# Shaping a minibinder for a kinesin light chain

The target, from the kinesin light chain of Rotaria sp. Silwood2: MIKTDVLKYTDLNGALKDHEEALSIFEQSIPVGHQVVANCLTAMGSLYFINDRSDSALQCHLKALDLYRRTLSSDHINIADSFRNIRLNYWYMKNLTEALRFLNESLSIYRASCGPESEEMKLVEADIVKLNAEQKTVARIESVQDNFNEEQRSTTTLHFDTSSSFA

The starting minibinder, 63 residues long: PTKEEILSFFEELDRELRAAGYVFGDMSPEELEQVAEAFLRFLEEKGIERITKESFQSFLESL

Predicted structure:
């Protein structure tokens, strides 16, 4: 399977390289359609988000990420930027698990590409600490304490849910 | 609509995104020209006269 997929892609590239006209067509198909669409999707996803359209923004950024991962090295900063933009959407949507996953992915790449002293690293590290604390608090309240302290902590749950309005 | 108007829209779009704190891949002037040409043809084919975020979104969705 893996060998077959590599041969398929390699044969297409090899054939186009051997033919000047065919090579030009391949470059039009791959660099323009793939890379340009990824860049445009990233810009559009960011526009959706600043217009409070987080679901649409997320879809655009996910599509852009997929295209970047197919065309760029796994440590490319555009991939980390995509992860960072995606985590904003998940965080806004209160999906802390996915937000944290994408932040950790971006951190790994920024560490390799920008170094530990970069502003990107500092911002991502601060957000990861905040998200970890939020996720830990939610998990503790909902799953662990409810399982064995129901009569003990229903007052806490009531205080949290009934004394605050839904956001 | 003209290609120059679309390129100006792209410049404003870039400034807006950067002002909001977003990061995204840079596009070369040639890539911007190619996207502007494709967007212009899309607008002409659809009979759309306004260059807006909505019409640009429709264009991107058509790719």
């Amino acid at each position: 399977m893996i060998k077959t997929d590599v041969l398929k892609y390699t044969d297409l590239n090899g054939a186009l390289k051997d033919h000047e006209e065919a090579l030009s067509i391949f470059e039009q198909s791959i660099p323009v359609g793939h890379q340009v669409v990824a860049n445009c999707l990233t810009a559009m996803g960011s526009l959706y988000f600043i217009n409070d359209r987080s679901d649409s923004a997320l879809q655009c950024h996910l599509k852009a990420l997929d295209l970047y991962r197919r065309t760029l090295s796994s440590d490319h900063i555009n991939i980390a930027d995509s992860f960072r933009n995606i985590r904003l959407n998940y965080w806004y949507m209160k999906n802390l698990t996915e937000a944290l996953r994408f932040l950790n992915e971006s951190l790994s790449i920024y560490r390799a590409s920008c170094g530990p002293e970069s502003e990107e690293m500092k911002l991502v590290e601060a957000d990861i600490v905040k998200l970890n604390a939020e996720q830990k608090t939610v998990a503790r309240i909902e799953s662990v304490q409810d399982n064995f302290n129901e009569e003990q902590r229903s007052t806490t749950t009531l205080h949290f849910d009934t004394s605050s309005s839904f956001a | 609509p003209t290609k120059e108007e679309i390129l100006s829209f792209f410049e404003e779009l870039d400034r807006e995104l950067r002002a909001a704190g977003y990061v995204f891949g840079d596009m070369s002037p040639e890539e911007l020209e190619q996207v502007a040409e494709a967007f212009l043809r899309f607008l002409e084919e659809k009979g759309i006269e306004r260059i807006t975020k909505e019409s640009f979104q429709s264009f991107l969705e058509s790719l």

The site is helical and largely nonpolar around target V36, C40, A43, M44 and L47, with polar S46, D81 and N85 nearby. The binder meets it with three helices and the loop joining the first two.

Every structure and every effect on binding described here comes from computation, not experiment. Each variant mutates the incumbent, the best binder so far.

## 1. L13Y and E16W

Is predicted binding tighter, looser or the same with L13Y and E16W? Looser, so the starting design stays. In helix 1, binder L13 rests on target L47, while binder E16 grazes target L47 and I50. Two bulky rings may crowd this patch, but the variant cannot be placed reliably enough to tell.

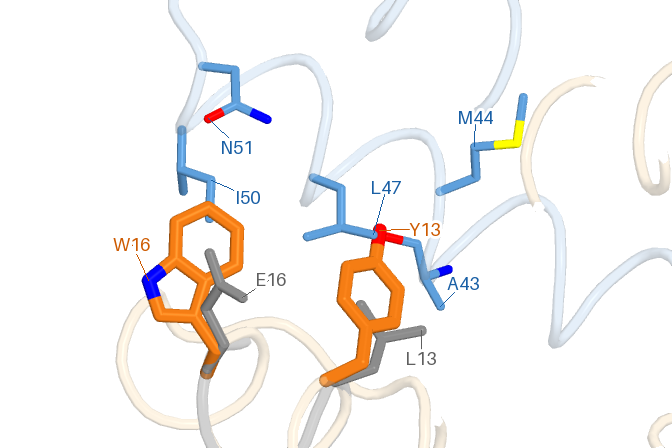
L13Y and E16W are overlaid on the incumbent's pose near target L47 and I50, with old side chains gray, new ones orange and target residues blue. Each close-up shows one of several predicted models, with close polar atoms joined by dashes; the text goes by what most predictions agree on, which may be fewer bonds.

## 2. L17M and L60I

Are L17M and L60I expected to enhance or reduce affinity? Neither, and they are not kept. Binder M17 in helix 1 retains target A43 and S46 but loses L47. In helix 3, binder I60 covers target C40 and M44 as leucine does. Both positions seem to tolerate a similarly sized hydrophobic residue.

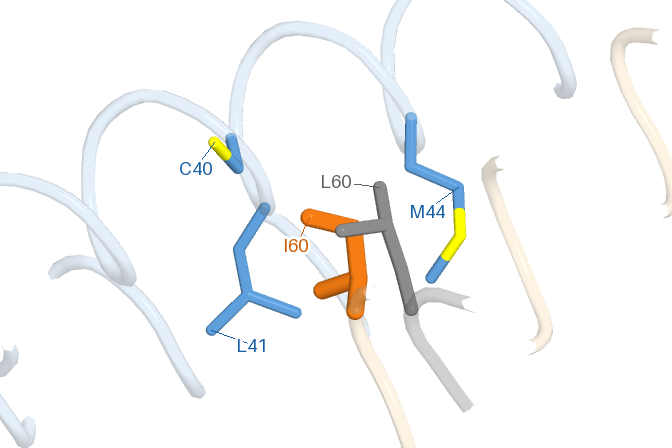
L60I appears beside target C40, L41 and M44.

## 3. M27R and F56M

What do M27R and F56M do to the modelled interaction? They loosen it and are dropped. The incumbent's loop residue M27 lies against target N39 and C40, and its F56 reaches C40 from helix 3. The new contacts are uncertain; adding charge or removing a ring could each disturb the packing around that cysteine.

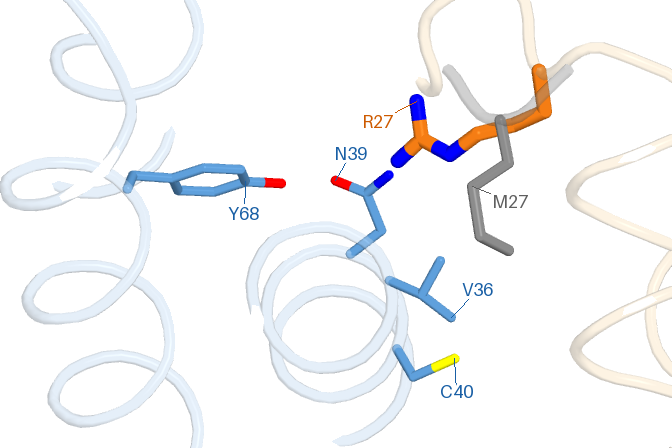
M27R is overlaid on the incumbent's pose near target N39 and C40.

## 4. M27H and K53V

Is the M27H and K53V variant predicted to bind more strongly? No, it appears to bind more weakly, and the incumbent stays. Histidine is stiffer and more polar than the methionine facing target N39 and C40. In helix 3, valine may be too short to reach target L47 as binder K53 does. No dependable pose emerges to support either explanation.

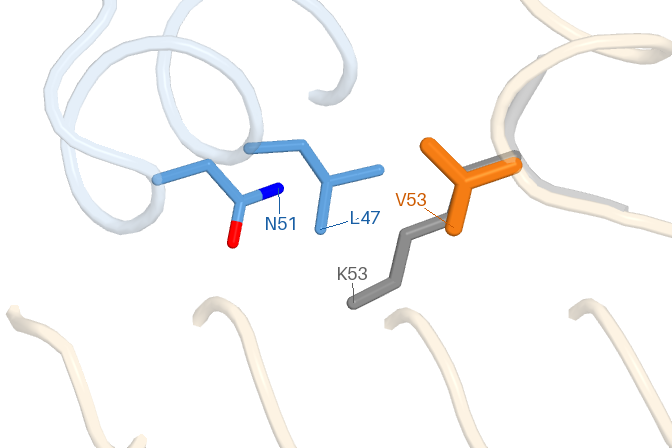
K53V is overlaid on the incumbent's pose near target L47 and N51.

## 5. L13V and Q57M

Do L13V and Q57M make computed binding tighter, looser or the same? About the same, so neither is adopted. The smaller binder V13 only skims target L47. Binder M57 gives up a hydrogen bond to target Y48 but lies against both L47 and Y48. As the pose shifts, binder L17 reaches target I50 and binder Y22 hydrogen-bonds to target N89, so gains may offset losses.

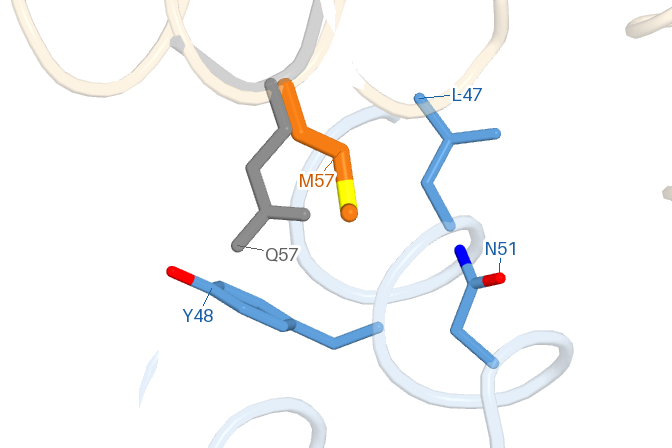
Q57M appears near target L47 and Y48, with the old binder overlaid on the new pose.

## 6. M27A and F56L

Should M27A and F56L raise or lower affinity? They are expected to lower it and are discarded. Both shrink binder side chains that cover target C40, and alanine is unlikely to reach target N39. Lost packing is a plausible cause, though the variant's placement is unresolved.

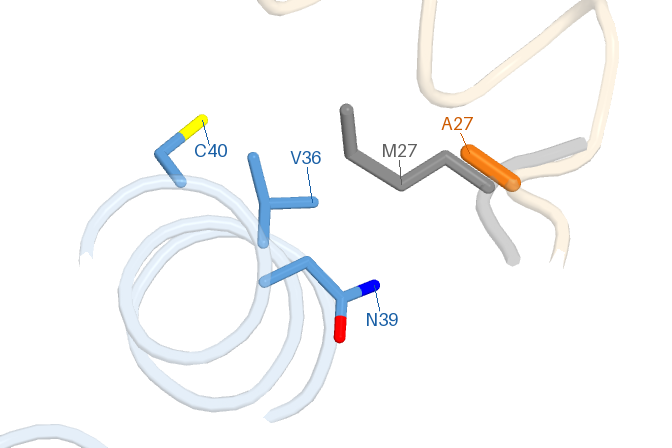
M27A is overlaid on the incumbent's pose near target V36, N39 and C40.

## 7. E16K and L17K

How do E16K and L17K affect the predicted interaction? They loosen it, leaving the incumbent in place. Binder L17 sits against target A43, S46 and L47, with binder E16 at the edge of that patch. Lysines probably suit this mostly nonpolar surface poorly, but there is no trustworthy pose to check.

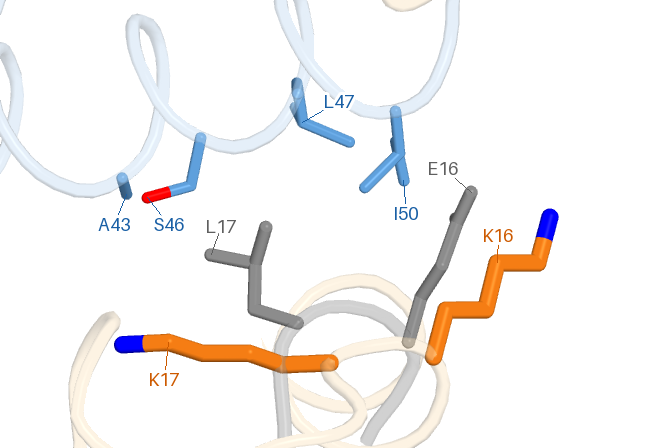
E16K and L17K are overlaid on the incumbent's pose near target A43, S46, L47 and I50.

## 8. V35D and F56V

Is stronger binding predicted with V35D and F56V? No, it appears far weaker, and both are rejected. Binder V35 in helix 2 meets target V36 and C40, where aspartate would risk burying a charge. F56V also removes the ring beside that cysteine. The variant has no clear placement, and either mutation could be responsible.

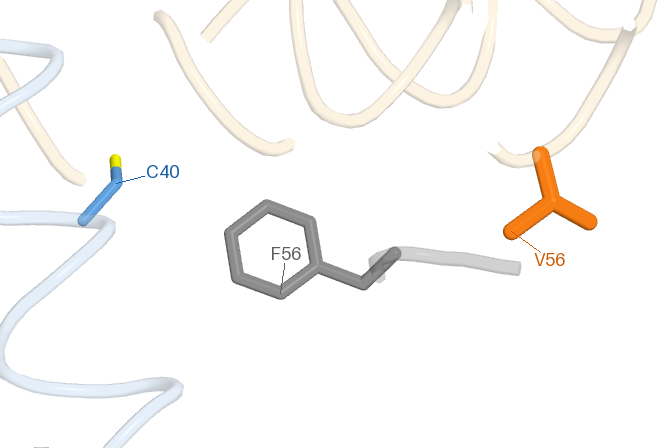
F56V is overlaid on the incumbent's pose beside target C40.

## 9. F24I and E61K

What is the verdict on F24I and E61K: tighter, looser or the same? Predicted binding is about the same, and the incumbent remains. In the binder loop, F24 rests on target T42, whereas I24 only brushes T42 and S46. In helix 3, binder K61 settles against target M44, which glutamate scarcely reaches. The pose shifts and binder Y22 hydrogen-bonds to target N89, perhaps evening the trade.

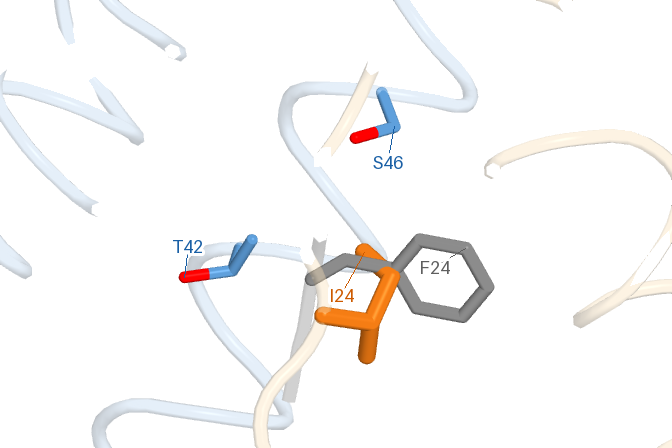
F24I appears beside target T42 and S46.

## 10. Y22T and Q34L

Are Y22T and Q34L expected to enhance or reduce affinity? To enhance it, and this variant becomes the incumbent. Binder Y22 spreads across target S46, F49, I50, N85 and L88, while the compact T22 sits against S46 and hydrogen-bonds to it. In helix 2, binder Q34 hardly reaches target V32, but its replacement finds nonpolar target I25 and F26.

The pose shifts: binder L17 gains target I50, and the backbones of binder V23 and F24 hydrogen-bond to target S46 and A43, respectively. A closer loop and a new hydrophobic contact may both help; their contributions cannot be separated.

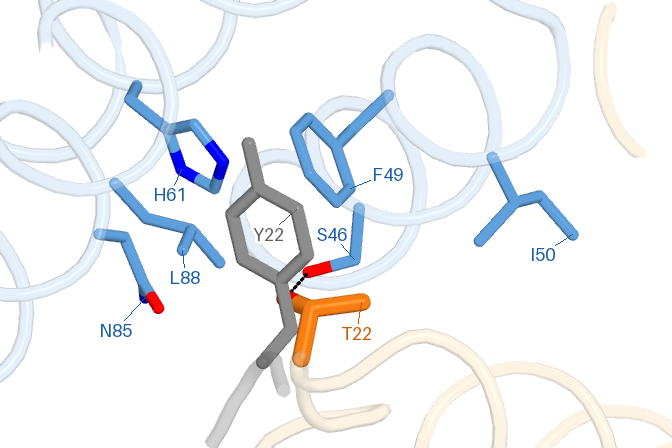
Y22T appears among target S46, F49, I50, N85 and L88.

## 11. G21A and V23I

What do G21A and V23I do to the computed interaction? They loosen it greatly and are dropped. Binder G21 lightly touches target L88, and binder V23 bonds through its backbone to target S46. Glycine allows unusual backbone angles, so replacing it may distort the loop. However, the new geometry is uncertain, and isoleucine could contribute.

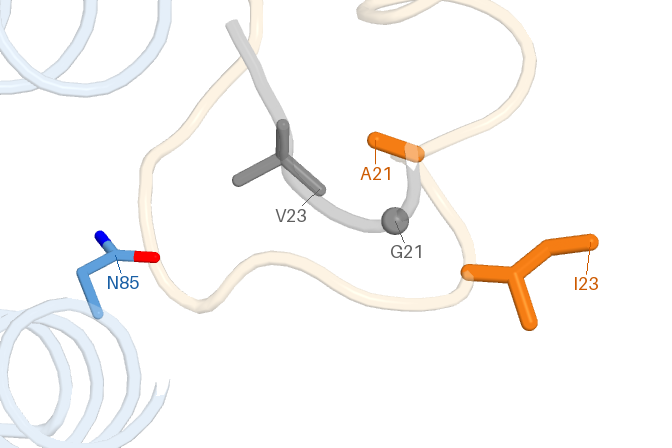
G21A and V23I are overlaid on the incumbent's pose near target N85.

## 12. V23L and D26R

Is the V23L and D26R variant predicted to bind more strongly? Yes, far more strongly, and it becomes the incumbent. Binder L23 keeps the backbone hydrogen bond to target S46 and adds packing against D81. Binder D26 has no lasting partner, whereas R26 lies along target I77 and D81 and forms salt bridges with D81 and E120.

Matching this acidic patch with a positive charge is a likely benefit, though neither mutation is tested alone. The accompanying shift costs binder F24 its backbone bond to target A43, and binder L34 its contact with target F26.

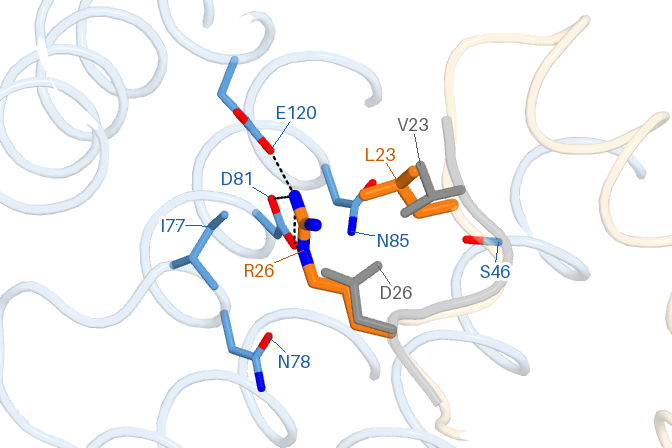
V23L and D26R appear near target S46, I77, D81 and E120, with the old binder overlaid on the new pose.

## 13. G21I and E45Y

Is modelled binding tighter, looser or the same with G21I and E45Y? Much looser, so neither is kept. Binder G21 skirts target R87 and L88, where a branched side chain may not fit the loop. E45Y removes a helix 2 charge near the like-charged target E21, but any relief is outweighed. Without a reliable pose, the cause stays open.

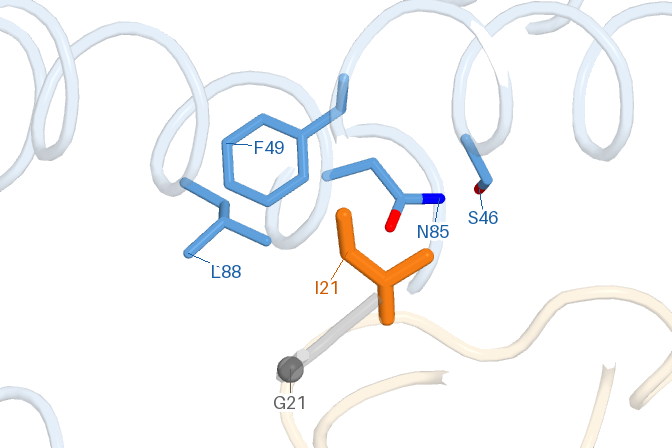
G21I is overlaid on the incumbent's pose near target F49, N85 and L88.

## 14. L17T

Is L17T expected to raise or lower affinity? To lower it, so leucine stays. Binder T17 still meets target S46 and I50, and binder F24 even regains its backbone bond to target A43. These contacts do not explain the decline, though a smaller, more polar side chain may cover I50 less well.

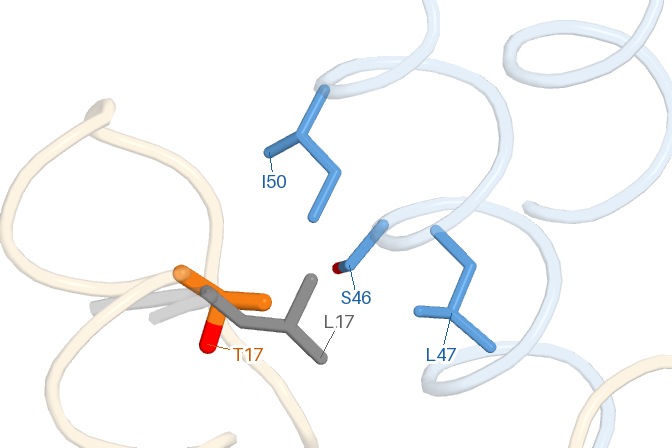
L17T appears beside target S46, L47 and I50.

## 15. G25P

How does G25P affect the predicted interaction? It tightens it and is carried forward. Binder G25 only grazes target T42, while the proline ring nestles against N39, T42 and A43. This packing, perhaps with a stiffer loop, seems to outweigh two losses: binder F24's contact with target A43 and binder E31's hydrogen bond to target N39.

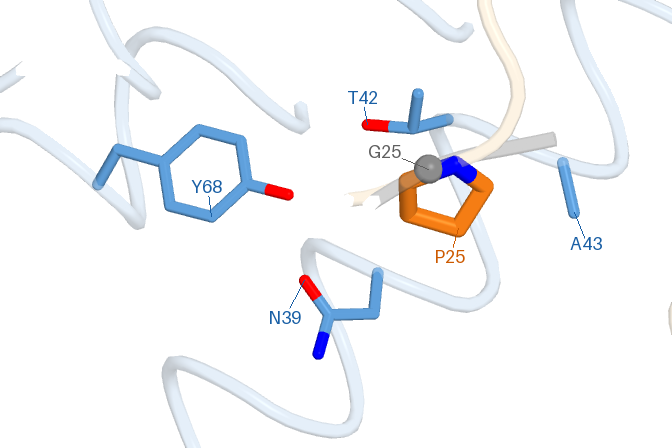
G25P appears beside target N39, T42 and A43.

## 16. L34V and F56P

Are L34V and F56P predicted to strengthen binding? No, it appears far weaker, and the incumbent stands. Binder V34 loses target I25 and merely brushes I30. Binder F56 rests on target A43 and L47, but P56 makes no stable contact. The pose shifts, separating binder K53 from target L47, and binder L60 and L63 from target C40. These wider losses suggest that proline disrupts helix 3, though valine may share the blame.

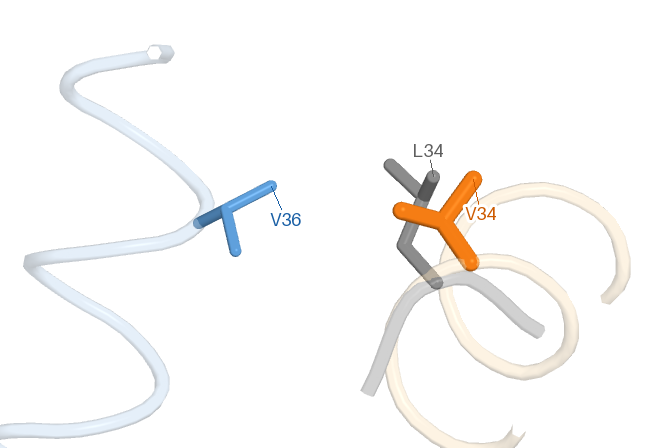
L34V appears near target V36, with the old binder overlaid on the new pose.

## What does this target want from a binder?

The best design carries Y22T, V23L, G25P, D26R and Q34L. It has a confidently modelled interface and is predicted to bind far better than the start.

Its sequence: PTKEEILSFFEELDRELRAAGTLFPRMSPEELELVAEAFLRFLEEKGIERITKESFQSFLESL

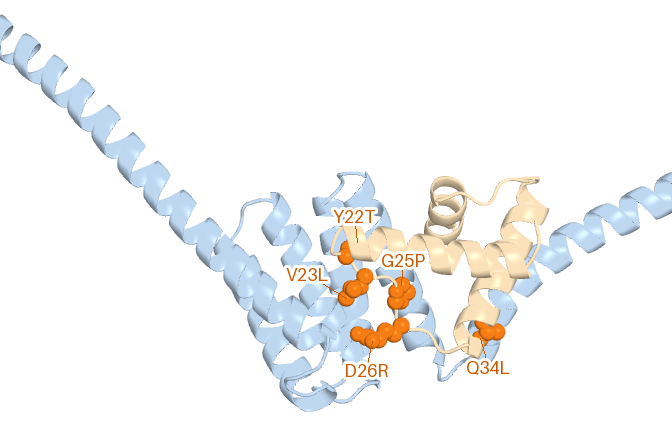
The final complex shows the target in pale blue and the binder in pale orange, with mutated side chains as orange spheres.

The predictions favor a closely fitted binder loop. Small, polar T22 and the backbone of L23 hydrogen-bond to target S46 and N85. Binder P25 supplies a compact ring against target N39, T42 and A43, and the long, positive binder R26 pairs with target D81 and E120.

Around the loop, they favor sizeable hydrophobic side chains: binder L17 against target I50, binder L34 against target I25, binder F56 against target A43 and L47, and binder L60 against target C40, A43 and M44.

They disfavor threonine at binder position 17. Every variant replacing binder G21, M27 or F56 also fares worse, as do those with large rings at 13 and 16, lysines at 16 and 17, or aspartate at 35. These changes are best avoided, although the evidence against them comes only from paired mutations.